# An antibody interface with a Sutterellaceae transcriptional regulator

We start with an antibody Fv that sits across helices and loops of its target, a transcriptional regulator from Sutterellaceae.

The target: MKLAEFFELTGSPSKKALADFLGVPASNISNWIRNERPIPSRHCAKIEQFTKGAVKMEELRPDFPWDDAKRVIADRISSV

The starting design: VH: QVQLVQSGAEVKKPGASVKVSCKASGYTITLFWVGWFRQAPGQGLEWIGDIDAGDGETNYNEIFKGKATMTADTSTNTAYMELSSLRSEDTAVYYCSRPWFLGLYDYWGQGTLVTVSS VL: DIQMTQRPDSLSASVGDRVTMSCKSSQSLYHSKIGKNLLTWYQQKPGQPPKLLIYWASTLESGVPDRFSGSGSGTDFTFTISSLQPEDIATYYCQNSITRPTTFGQGTKVEIK

This is the structural model for those sequences.
């Protein structure tokens, strides 16, 4: 689901709770929801974690090369 | 680590009031809702209501309207639930809990026994 | 309000047995945005608060042993302990979390023979 839809769910935590979890100002969450600024890719995995997978990192930044990043991480785990 | 610590057991007479506290640690209480539950001896769980500790919005189960009052004190990071006009049927363990979204209650206080007897 | 009905009220089983119990809701618990049924299973031991075991009907909470499982959809749900252990003596509750008020079944008490 979209990040905006997550905050409309019954009993959702505050936008400030997500902001604190990410270490960003609460206004950044509002700007991302309004699509006024793109969500930084470095936060997308933590947003997915915070929402128990309801919001997917690939949905937050579909333009980021997630498949390439996953391949590199998988290769590192295999070589350890 | 998230922890909810409730006030100690209370013994009350019929007609009295009781105020149960729920002190949060490991997070700021204004960031999440707090839910309250009752469990009579040998019985199941009843949802009393929840409070958004950030803005004071409350939702009460209809059967507890006029009986329970939920509040929060942001300066002490503590939620409260007050029961008025106590009767013997109000004898129960009372729990606070922090829900995740959509009613996922994964953090619970240890419970507060309230005994109402003459 | 959504009514939650559990069966049986109690059961006795031996260590190692497969234990199964049911939960029925008066209305569908399916949430279209999540794509899941919003049914939660809790374990409660005497003198302790409830412990969340399974959420969204079948998702195991972190740190919960995999002998616990949940299944079902819509209004009919099942909770299973694949091999009962002595520490599993408890009362098990299902919870509707799709609406306010959130509502619980009356519980299924599990005992060792």
């Amino acid at each position: 689901m979209k990040l905006a839809e997550f905050f409309e769910l019954t009993g959702s935590p505050s936008k400030k709770a997500l902001a604190d979890f990410l270490g960003v100002p609460a206004s950044n969450i509002s700007n991302w929801i309004r699509n006024e600024r793109p969500i930084p890719s470095r936060h997308c995995a933590k947003i997915e974690q915070f929402t128990k997978g309801a919001v997917k990192m690939e949905e937050l930044r579909p333009d980021f090369p997630w498949d390439d990043a996953k391949r590199v991480i998988a290769d590192r785990i295999s070589s350890v | 680590q998230v922890q909810l610590v409730q006030s100690g057991a209370e013994v009350k007479k019929p007609g009295a009031s009781v105020k149960v506290s729920c002190k949060a640690s490991g997070y700021t209480i204004t960031l999440f809702w707090v839910g309250w539950f009752r469990q009579a001896p040998g019985q199941g769980l009843e949802w009393i209501g929840d409070i958004d500790a950030g803005d004071g919005e409350t939702n009460y189960n209809e059967i507890f309207k006029g009986k329970a009052t939920m509040t929060a004190d942001t300066s002490t990071n503590t939620a409260y639930m007050e029961l008025s006009s106590l009767r013997s049927e109000d004898t129960a363990v009372y729990y606070c809990s922090r829900p995740w979204f959509l009613g996922l209650y994964d953090y619970w206080g240890q419970g507060t026994l309230v005994t109402v007897s003459s | 309000d959504i009514q939650m009905t559990q069966r049986p009220d109690s059961l006795s089983a031996s260590v190692g047995d497969r234990v199964t119990m049911s939960c029925k809701s008066s209305q569908s618990l399916y949430h279209s945005k999540i794509g899941k049924n919003l049914l939660t299973w809790y374990q409660q031991k005497p003198g302790q608060p409830p412990k969340l075991l399974i959420y969204w009907a079948s998702t195991l909470e972190s740190g919960v042993p995999d002998r616990f499982s949940g299944s079902g959809s819509g209004t009919d749900f099942t909770f299973t302990i694949s091999s009962l252990q002595p520490e599993d003596i408890a009362t098990y509750y299902c919870q509707n979390s799709i609406t306010r008020p959130t509502t619980f079944g009356q519980g299924t008490k599990v005992e060792i023979k």

Every structure and binding outcome here is computed, and none is measured. Numbering is sequential along each chain, and antibody residues are always marked heavy or light.

CDR-H1 lies along the target from G11 to A17. CDR-H3 reaches target F6, the loop from L9 to S12, and F50 through K52. The light chain meets target M1, E5 and K52. We compare each mutant with the incumbent, the best design so far.

## Target K52 and the heavy loops

We begin with heavy D106E and light Y55F. The aspartate only grazes target K52, while the tyrosine rests against it. Computed binding goes up, and this becomes the incumbent. Light F55 keeps its contact, and heavy E106 forms a salt bridge with the lysine, so glutamate's extra reach is the likely benefit.

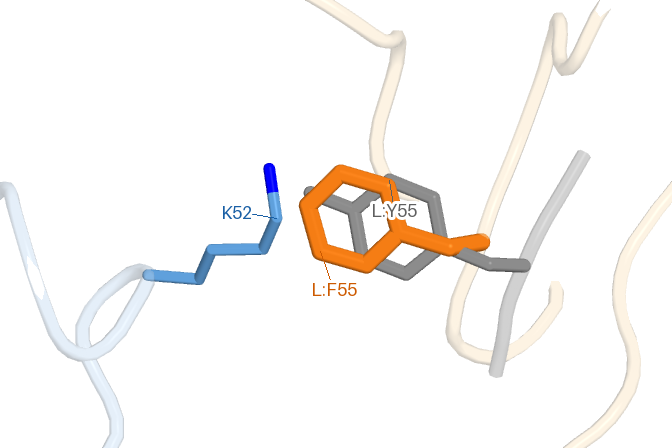
Light Y55F beside target K52, with the old side chain gray, the new one orange and the target blue. Here and below, any dashes link polar atoms that lie close in one sampled model; the text goes by what most predictions agree on, which may be fewer bonds.

Next come heavy L31Q and F32L. The leucine hydrogen-bonds through its backbone to target S14 and touches K16 and A17; the phenylalanine covers target P13 and A17. Predicted binding is greatly reduced. Heavy Q31 gains a hydrogen bond to target D20 but leaves K16, and heavy L32 loses target A17. The lost packing may outweigh the new bond.

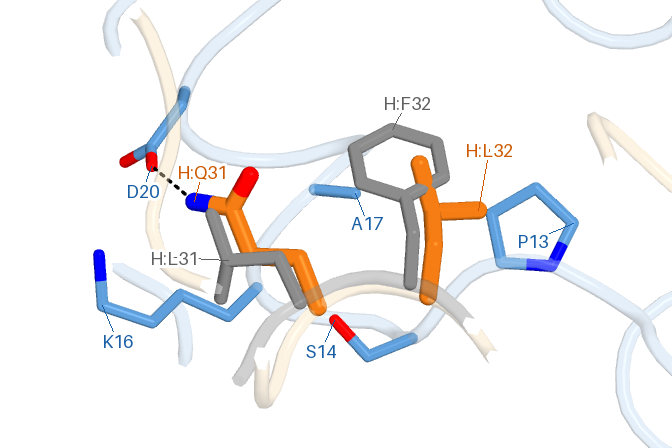
Heavy L31Q and F32L with target P13, S14, K16, A17 and D20.

Now heavy L31N replaces that same leucine, alongside heavy F101L, where the ring touches target F6, L9, S12, T51, K52 and A54. This mutant is predicted to bind more tightly, and both mutations carry forward. Heavy N31 keeps its packing and hydrogen-bonds through its side chain to target S14 and D20. Heavy L101 retains only target F6, L9 and S12, while light I34 takes over from heavy L102 against target L9. The asparagine's bonds plausibly help, though neither mutation is tested alone.

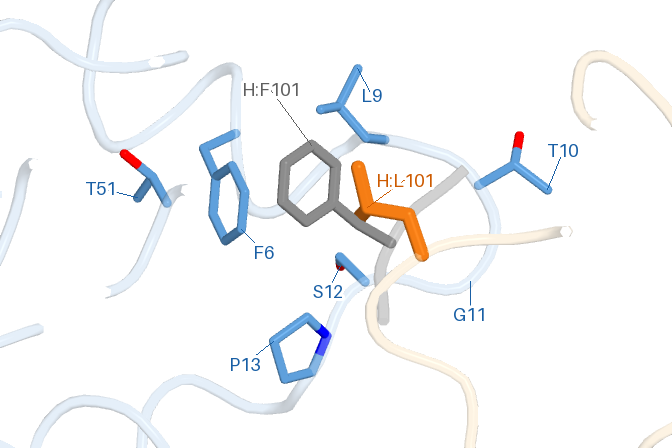
Heavy F101L among target F6, L9, S12 and T51.

Take heavy L101W and L102Q. The first leucine sits against target F6, L9 and S12; the second lies on target T10 and bonds to its backbone. Computed binding goes down sharply. The tryptophan bonds to the backbone of target T10 but loses F6, and the glutamine's backbone bond moves to target G11, suggesting a poorly seated loop.

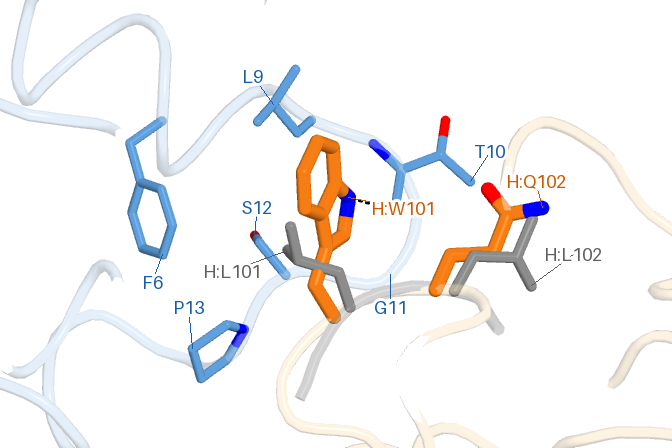
Heavy L101W and L102Q near target F6 and L9 through P13.

## The light chain and the rim

Heavy E106D alters the salt bridge partner of target K52, and light R100Y replaces an arginine that skims target T10 and G11. The pair is predicted to destabilize the complex. The tyrosine settles on target T10, but the aspartate scarcely reaches the lysine, again suggesting that the bridge matters.

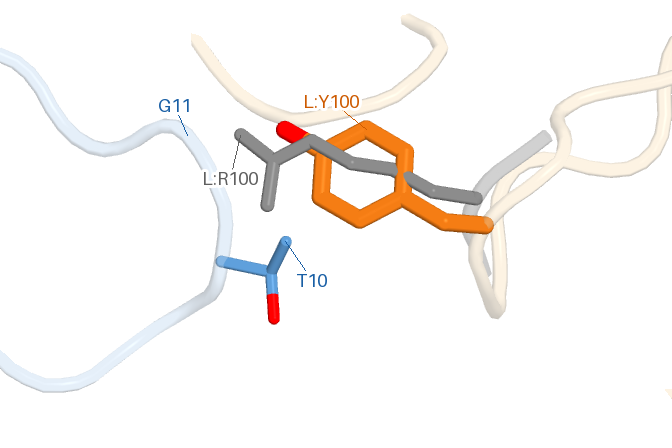
Light R100Y beside target T10 and G11.

Light K33W, on its own, changes a lysine that pairs with target E5. Predicted binding is reduced. Tryptophan lies against target E5 and E8, but this acidic patch apparently prefers a positive charge to a ring.

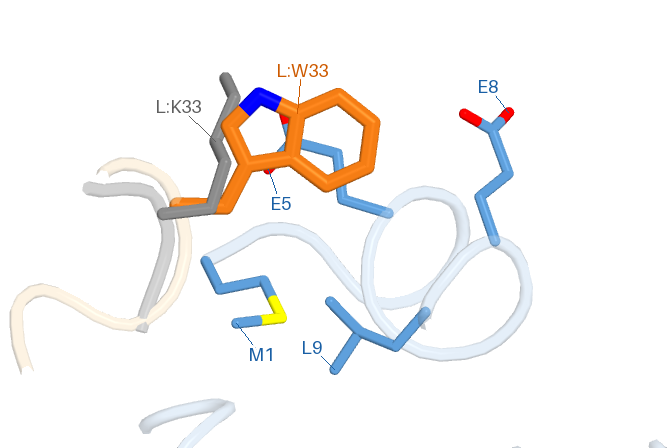
Light K33W with target M1, E5, E8 and L9.

What about heavy N31H with light W56Y? The asparagine bonds to target S14 and D20, and the tryptophan leans on target K52. This mutant is predicted to bind more weakly. Histidine still bonds to target D20 but holds S14 only through its backbone. Tyrosine stays on the lysine and adds a bond to its backbone. The lost side-chain bond or the smaller ring at light 56 could be responsible.

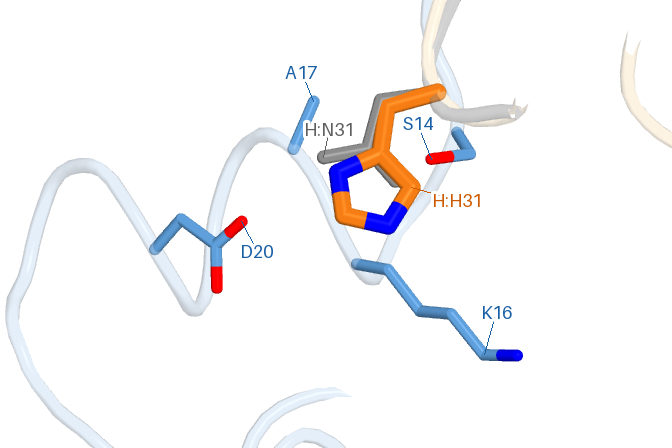
Heavy N31H with target S14, K16, A17 and D20.

## CDR-H3 and its neighbors

Heavy L101E and L104V change two leucines, one against target F6, L9 and S12, the other against target K52. Computed binding drops steeply. No reliable pose emerges, so we have no contacts to read, though placing a charge against hydrophobic residues is usually costly.

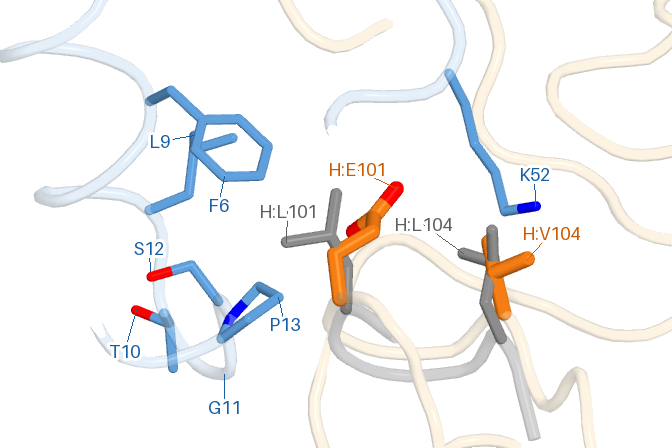
Heavy L101E and L104V with target F6, L9, S12 and K52.

In heavy L102F with light I34R, the outgoing leucine holds target T10, and the isoleucine touches target M1 and L9. Predicted binding is reduced. Phenylalanine preserves the leucine's contacts, while arginine loses target M1, perhaps because a charged side chain suits that greasy spot poorly.

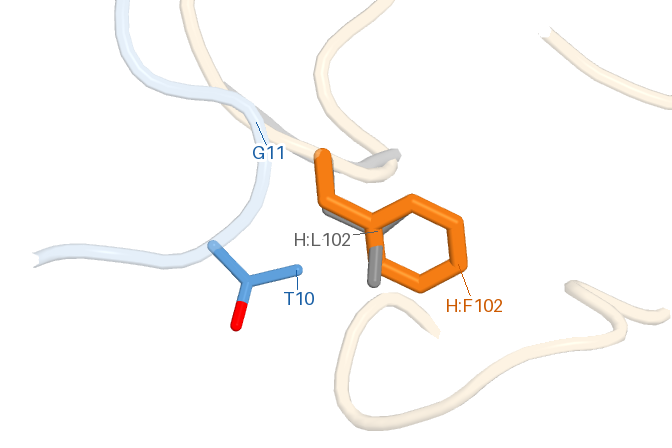
Heavy L102F beside target T10 and G11.

Light I34W replaces the same isoleucine, while heavy L101Q replaces the leucine on target F6, L9 and S12. Together they are predicted to destabilize the complex severely. The tryptophan spreads over target M1, F6, L9 and A54, but the glutamine keeps only L9. Extra packing nearby seems unable to compensate for a polar residue at heavy 101.

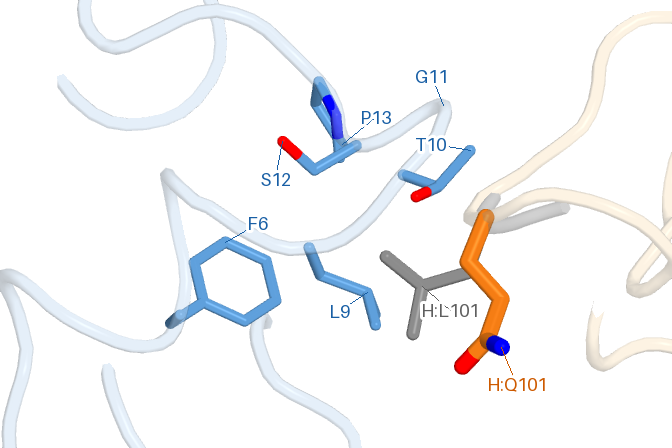
Heavy L101Q near target F6, L9 and S12.

Heavy P99L changes a proline with no lasting target contact. Computed binding goes up, giving us a new incumbent. The leucine reaches target G11, although heavy W100 stops packing against target F50. This mutation earns the credit alone, probably by covering the backbone that glycine leaves exposed, or by relaxing proline's constraint on the loop.

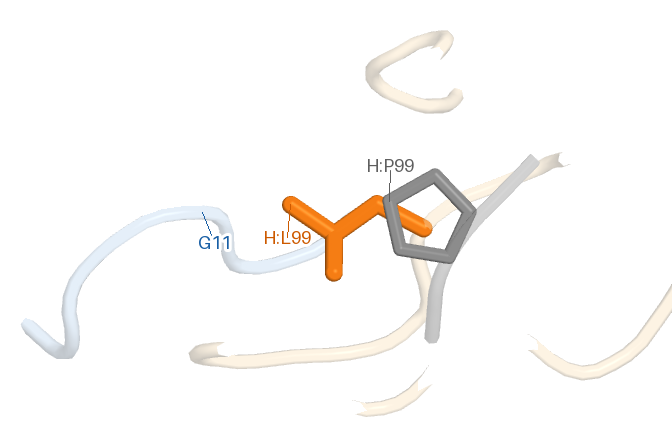
Heavy P99L beside target G11.

## Around target P13 and K52

Heavy L104G and light E61G remove side chains that respectively rest on and brush target K52. The mutant is predicted to bind far more weakly. Neither glycine maintains a target contact, and heavy W100 loses its contact with target F6. Lost packing and a looser loop are both plausible causes.

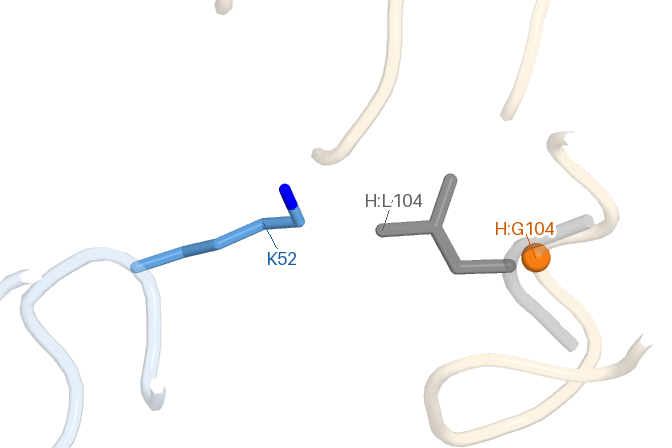
Heavy L104G beside target K52.

Now we pair heavy F32L, at the ring covering target P13 and A17, with heavy L104F, at the leucine on target K52. Predicted binding is much reduced. Heavy F104 still meets the lysine, but heavy L32 loses target A17. Heavy N31 gives up target K16 and its side-chain bond to S14, and heavy W100 loses its bond to the backbone of target F50. The disturbance appears to spread across both loops.

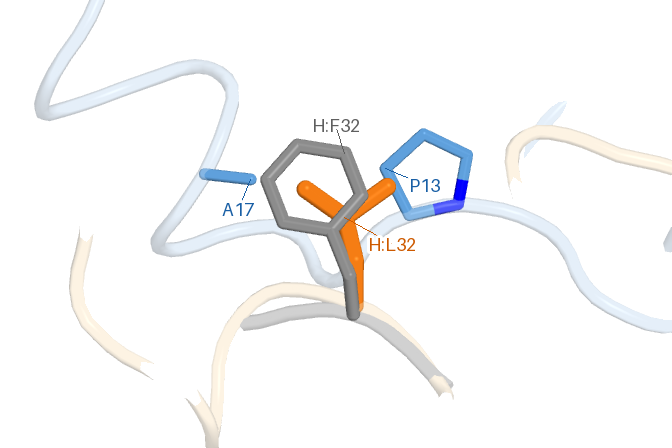
Heavy F32L with target P13 and A17.

Light F55Y restores the original tyrosine where phenylalanine touches target K52. Predicted binding is essentially unchanged, and the incumbent keeps light F55. Either ring contacts the lysine, so the hydroxyl seems dispensable, pointing to heavy D106E as the likelier source of our first gain.

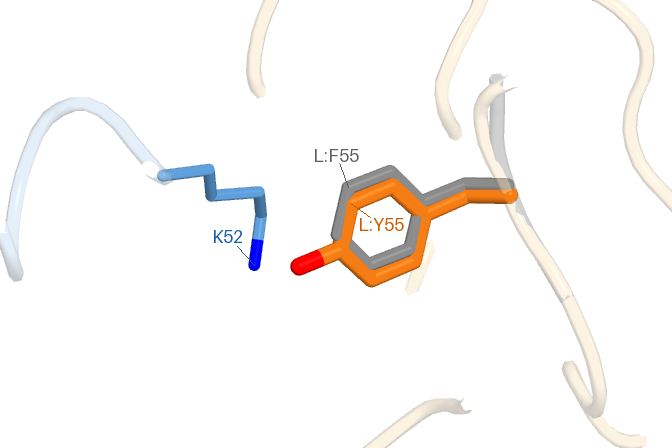
Light F55Y beside target K52.

Consider heavy L101R and L104Y, replacing the leucine on target F6, L9 and S12 and the one on target K52. This mutant is predicted to bind much more weakly. Its pose is too uncertain to show us contacts, but arginine's charge is probably as unwelcome on that hydrophobic patch as glutamate's.

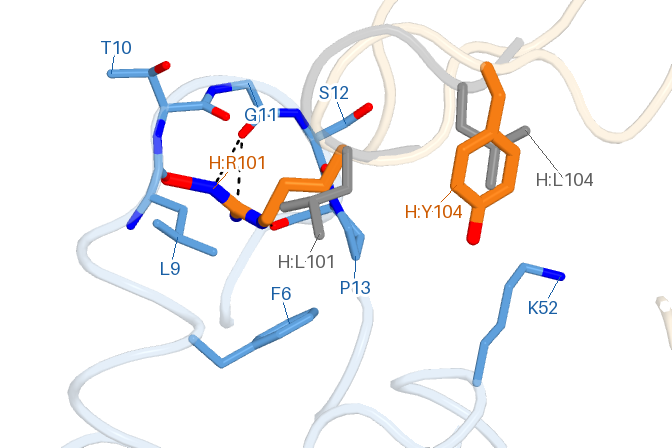
Heavy L101R and L104Y with target F6, L9, S12 and K52.

Heavy F32L, again at the ring on target P13 and A17, now accompanies heavy E106L, at the salt bridge to target K52. Computed binding falls a long way. Heavy L106 makes no stable contact, and heavy L32 again misses target A17. Heavy N31 loses target K16 and its side-chain bond to S14, while heavy W100 trades its bond to target F50 for packing on P13 and F50. Both mutations probably contribute.

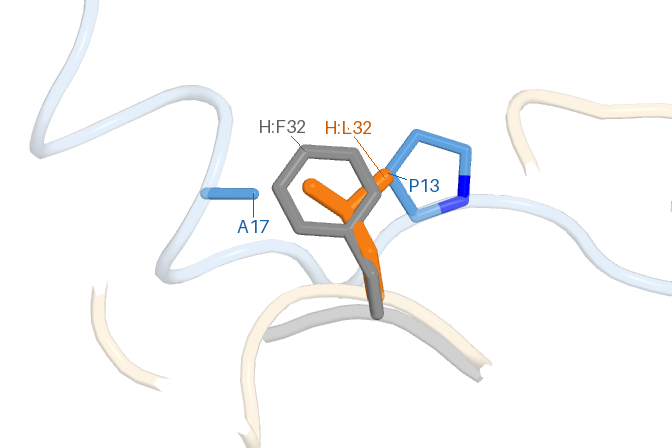
Heavy F32L beside target P13 and A17.

Heavy W100F changes a tryptophan that touches target F6, T51 and K52 and bonds to the backbone of F50; with it, light F55H changes a ring resting on target K52. Predicted binding is improved, and both mutations join the incumbent. Heavy F100 gives up the hydrogen bond but adds packing on target P13 and F50. Light H55 stays on the lysine, and heavy E106 now lies against it too. The smaller ring at heavy 100 may fit more snugly, though either mutation could be responsible.

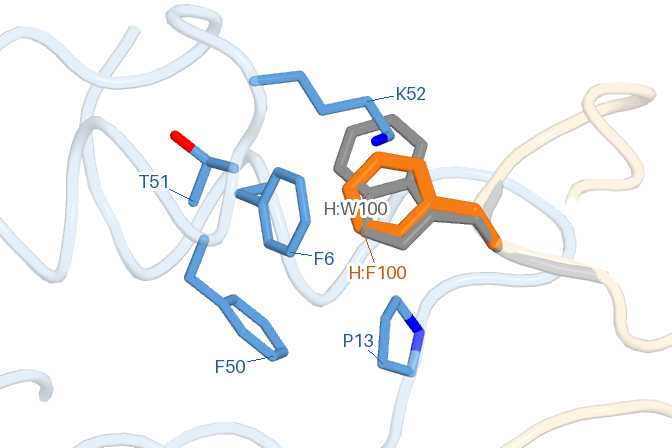
Heavy W100F among target F6, P13, F50, T51 and K52.

## The whole interface

That incumbent is our best design, predicted to bind far more tightly than the start. It carries heavy L31N, P99L, W100F, F101L and D106E, plus light Y55H.

The final design: VH: QVQLVQSGAEVKKPGASVKVSCKASGYTITNFWVGWFRQAPGQGLEWIGDIDAGDGETNYNEIFKGKATMTADTSTNTAYMELSSLRSEDTAVYYCSRLFLLGLYEYWGQGTLVTVSS VL: DIQMTQRPDSLSASVGDRVTMSCKSSQSLYHSKIGKNLLTWYQQKPGQPPKLLIHWASTLESGVPDRFSGSGSGTDFTFTISSLQPEDIATYYCQNSITRPTTFGQGTKVEIK

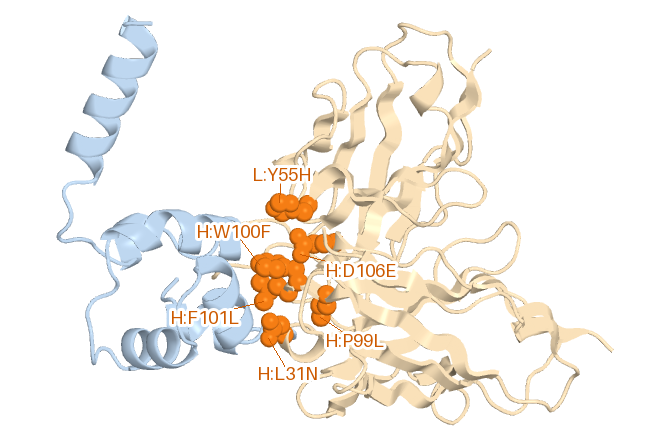
The final complex, with the target pale blue, the antibody pale orange and the side chains that differ from the start as orange spheres.

So what does this target want? The predictions favor a hydrophobic CDR-H3: heavy L99 over target G11, heavy F100 among target F6, P13 and F50, heavy L101 on target F6 and L9, and heavy L102 along target T10. In CDR-H1 they favor a short amide at heavy 31, bonding to target S14 and D20, and a ring at heavy 32 spanning target P13 and A17.

Around target K52, they favor an acid long enough to reach it at heavy 106, leucine at heavy 104, and rings at light 55 and 56. At the rim, they favor a positive charge at light 33 for target E5, and isoleucine at light 34 for target M1 and L9.

They argue against charged, polar or oversized residues at heavy 101, shrinking heavy 32, stripping heavy 104, and giving up either salt bridge. Since most mutations come in pairs, most of these preferences remain inferences.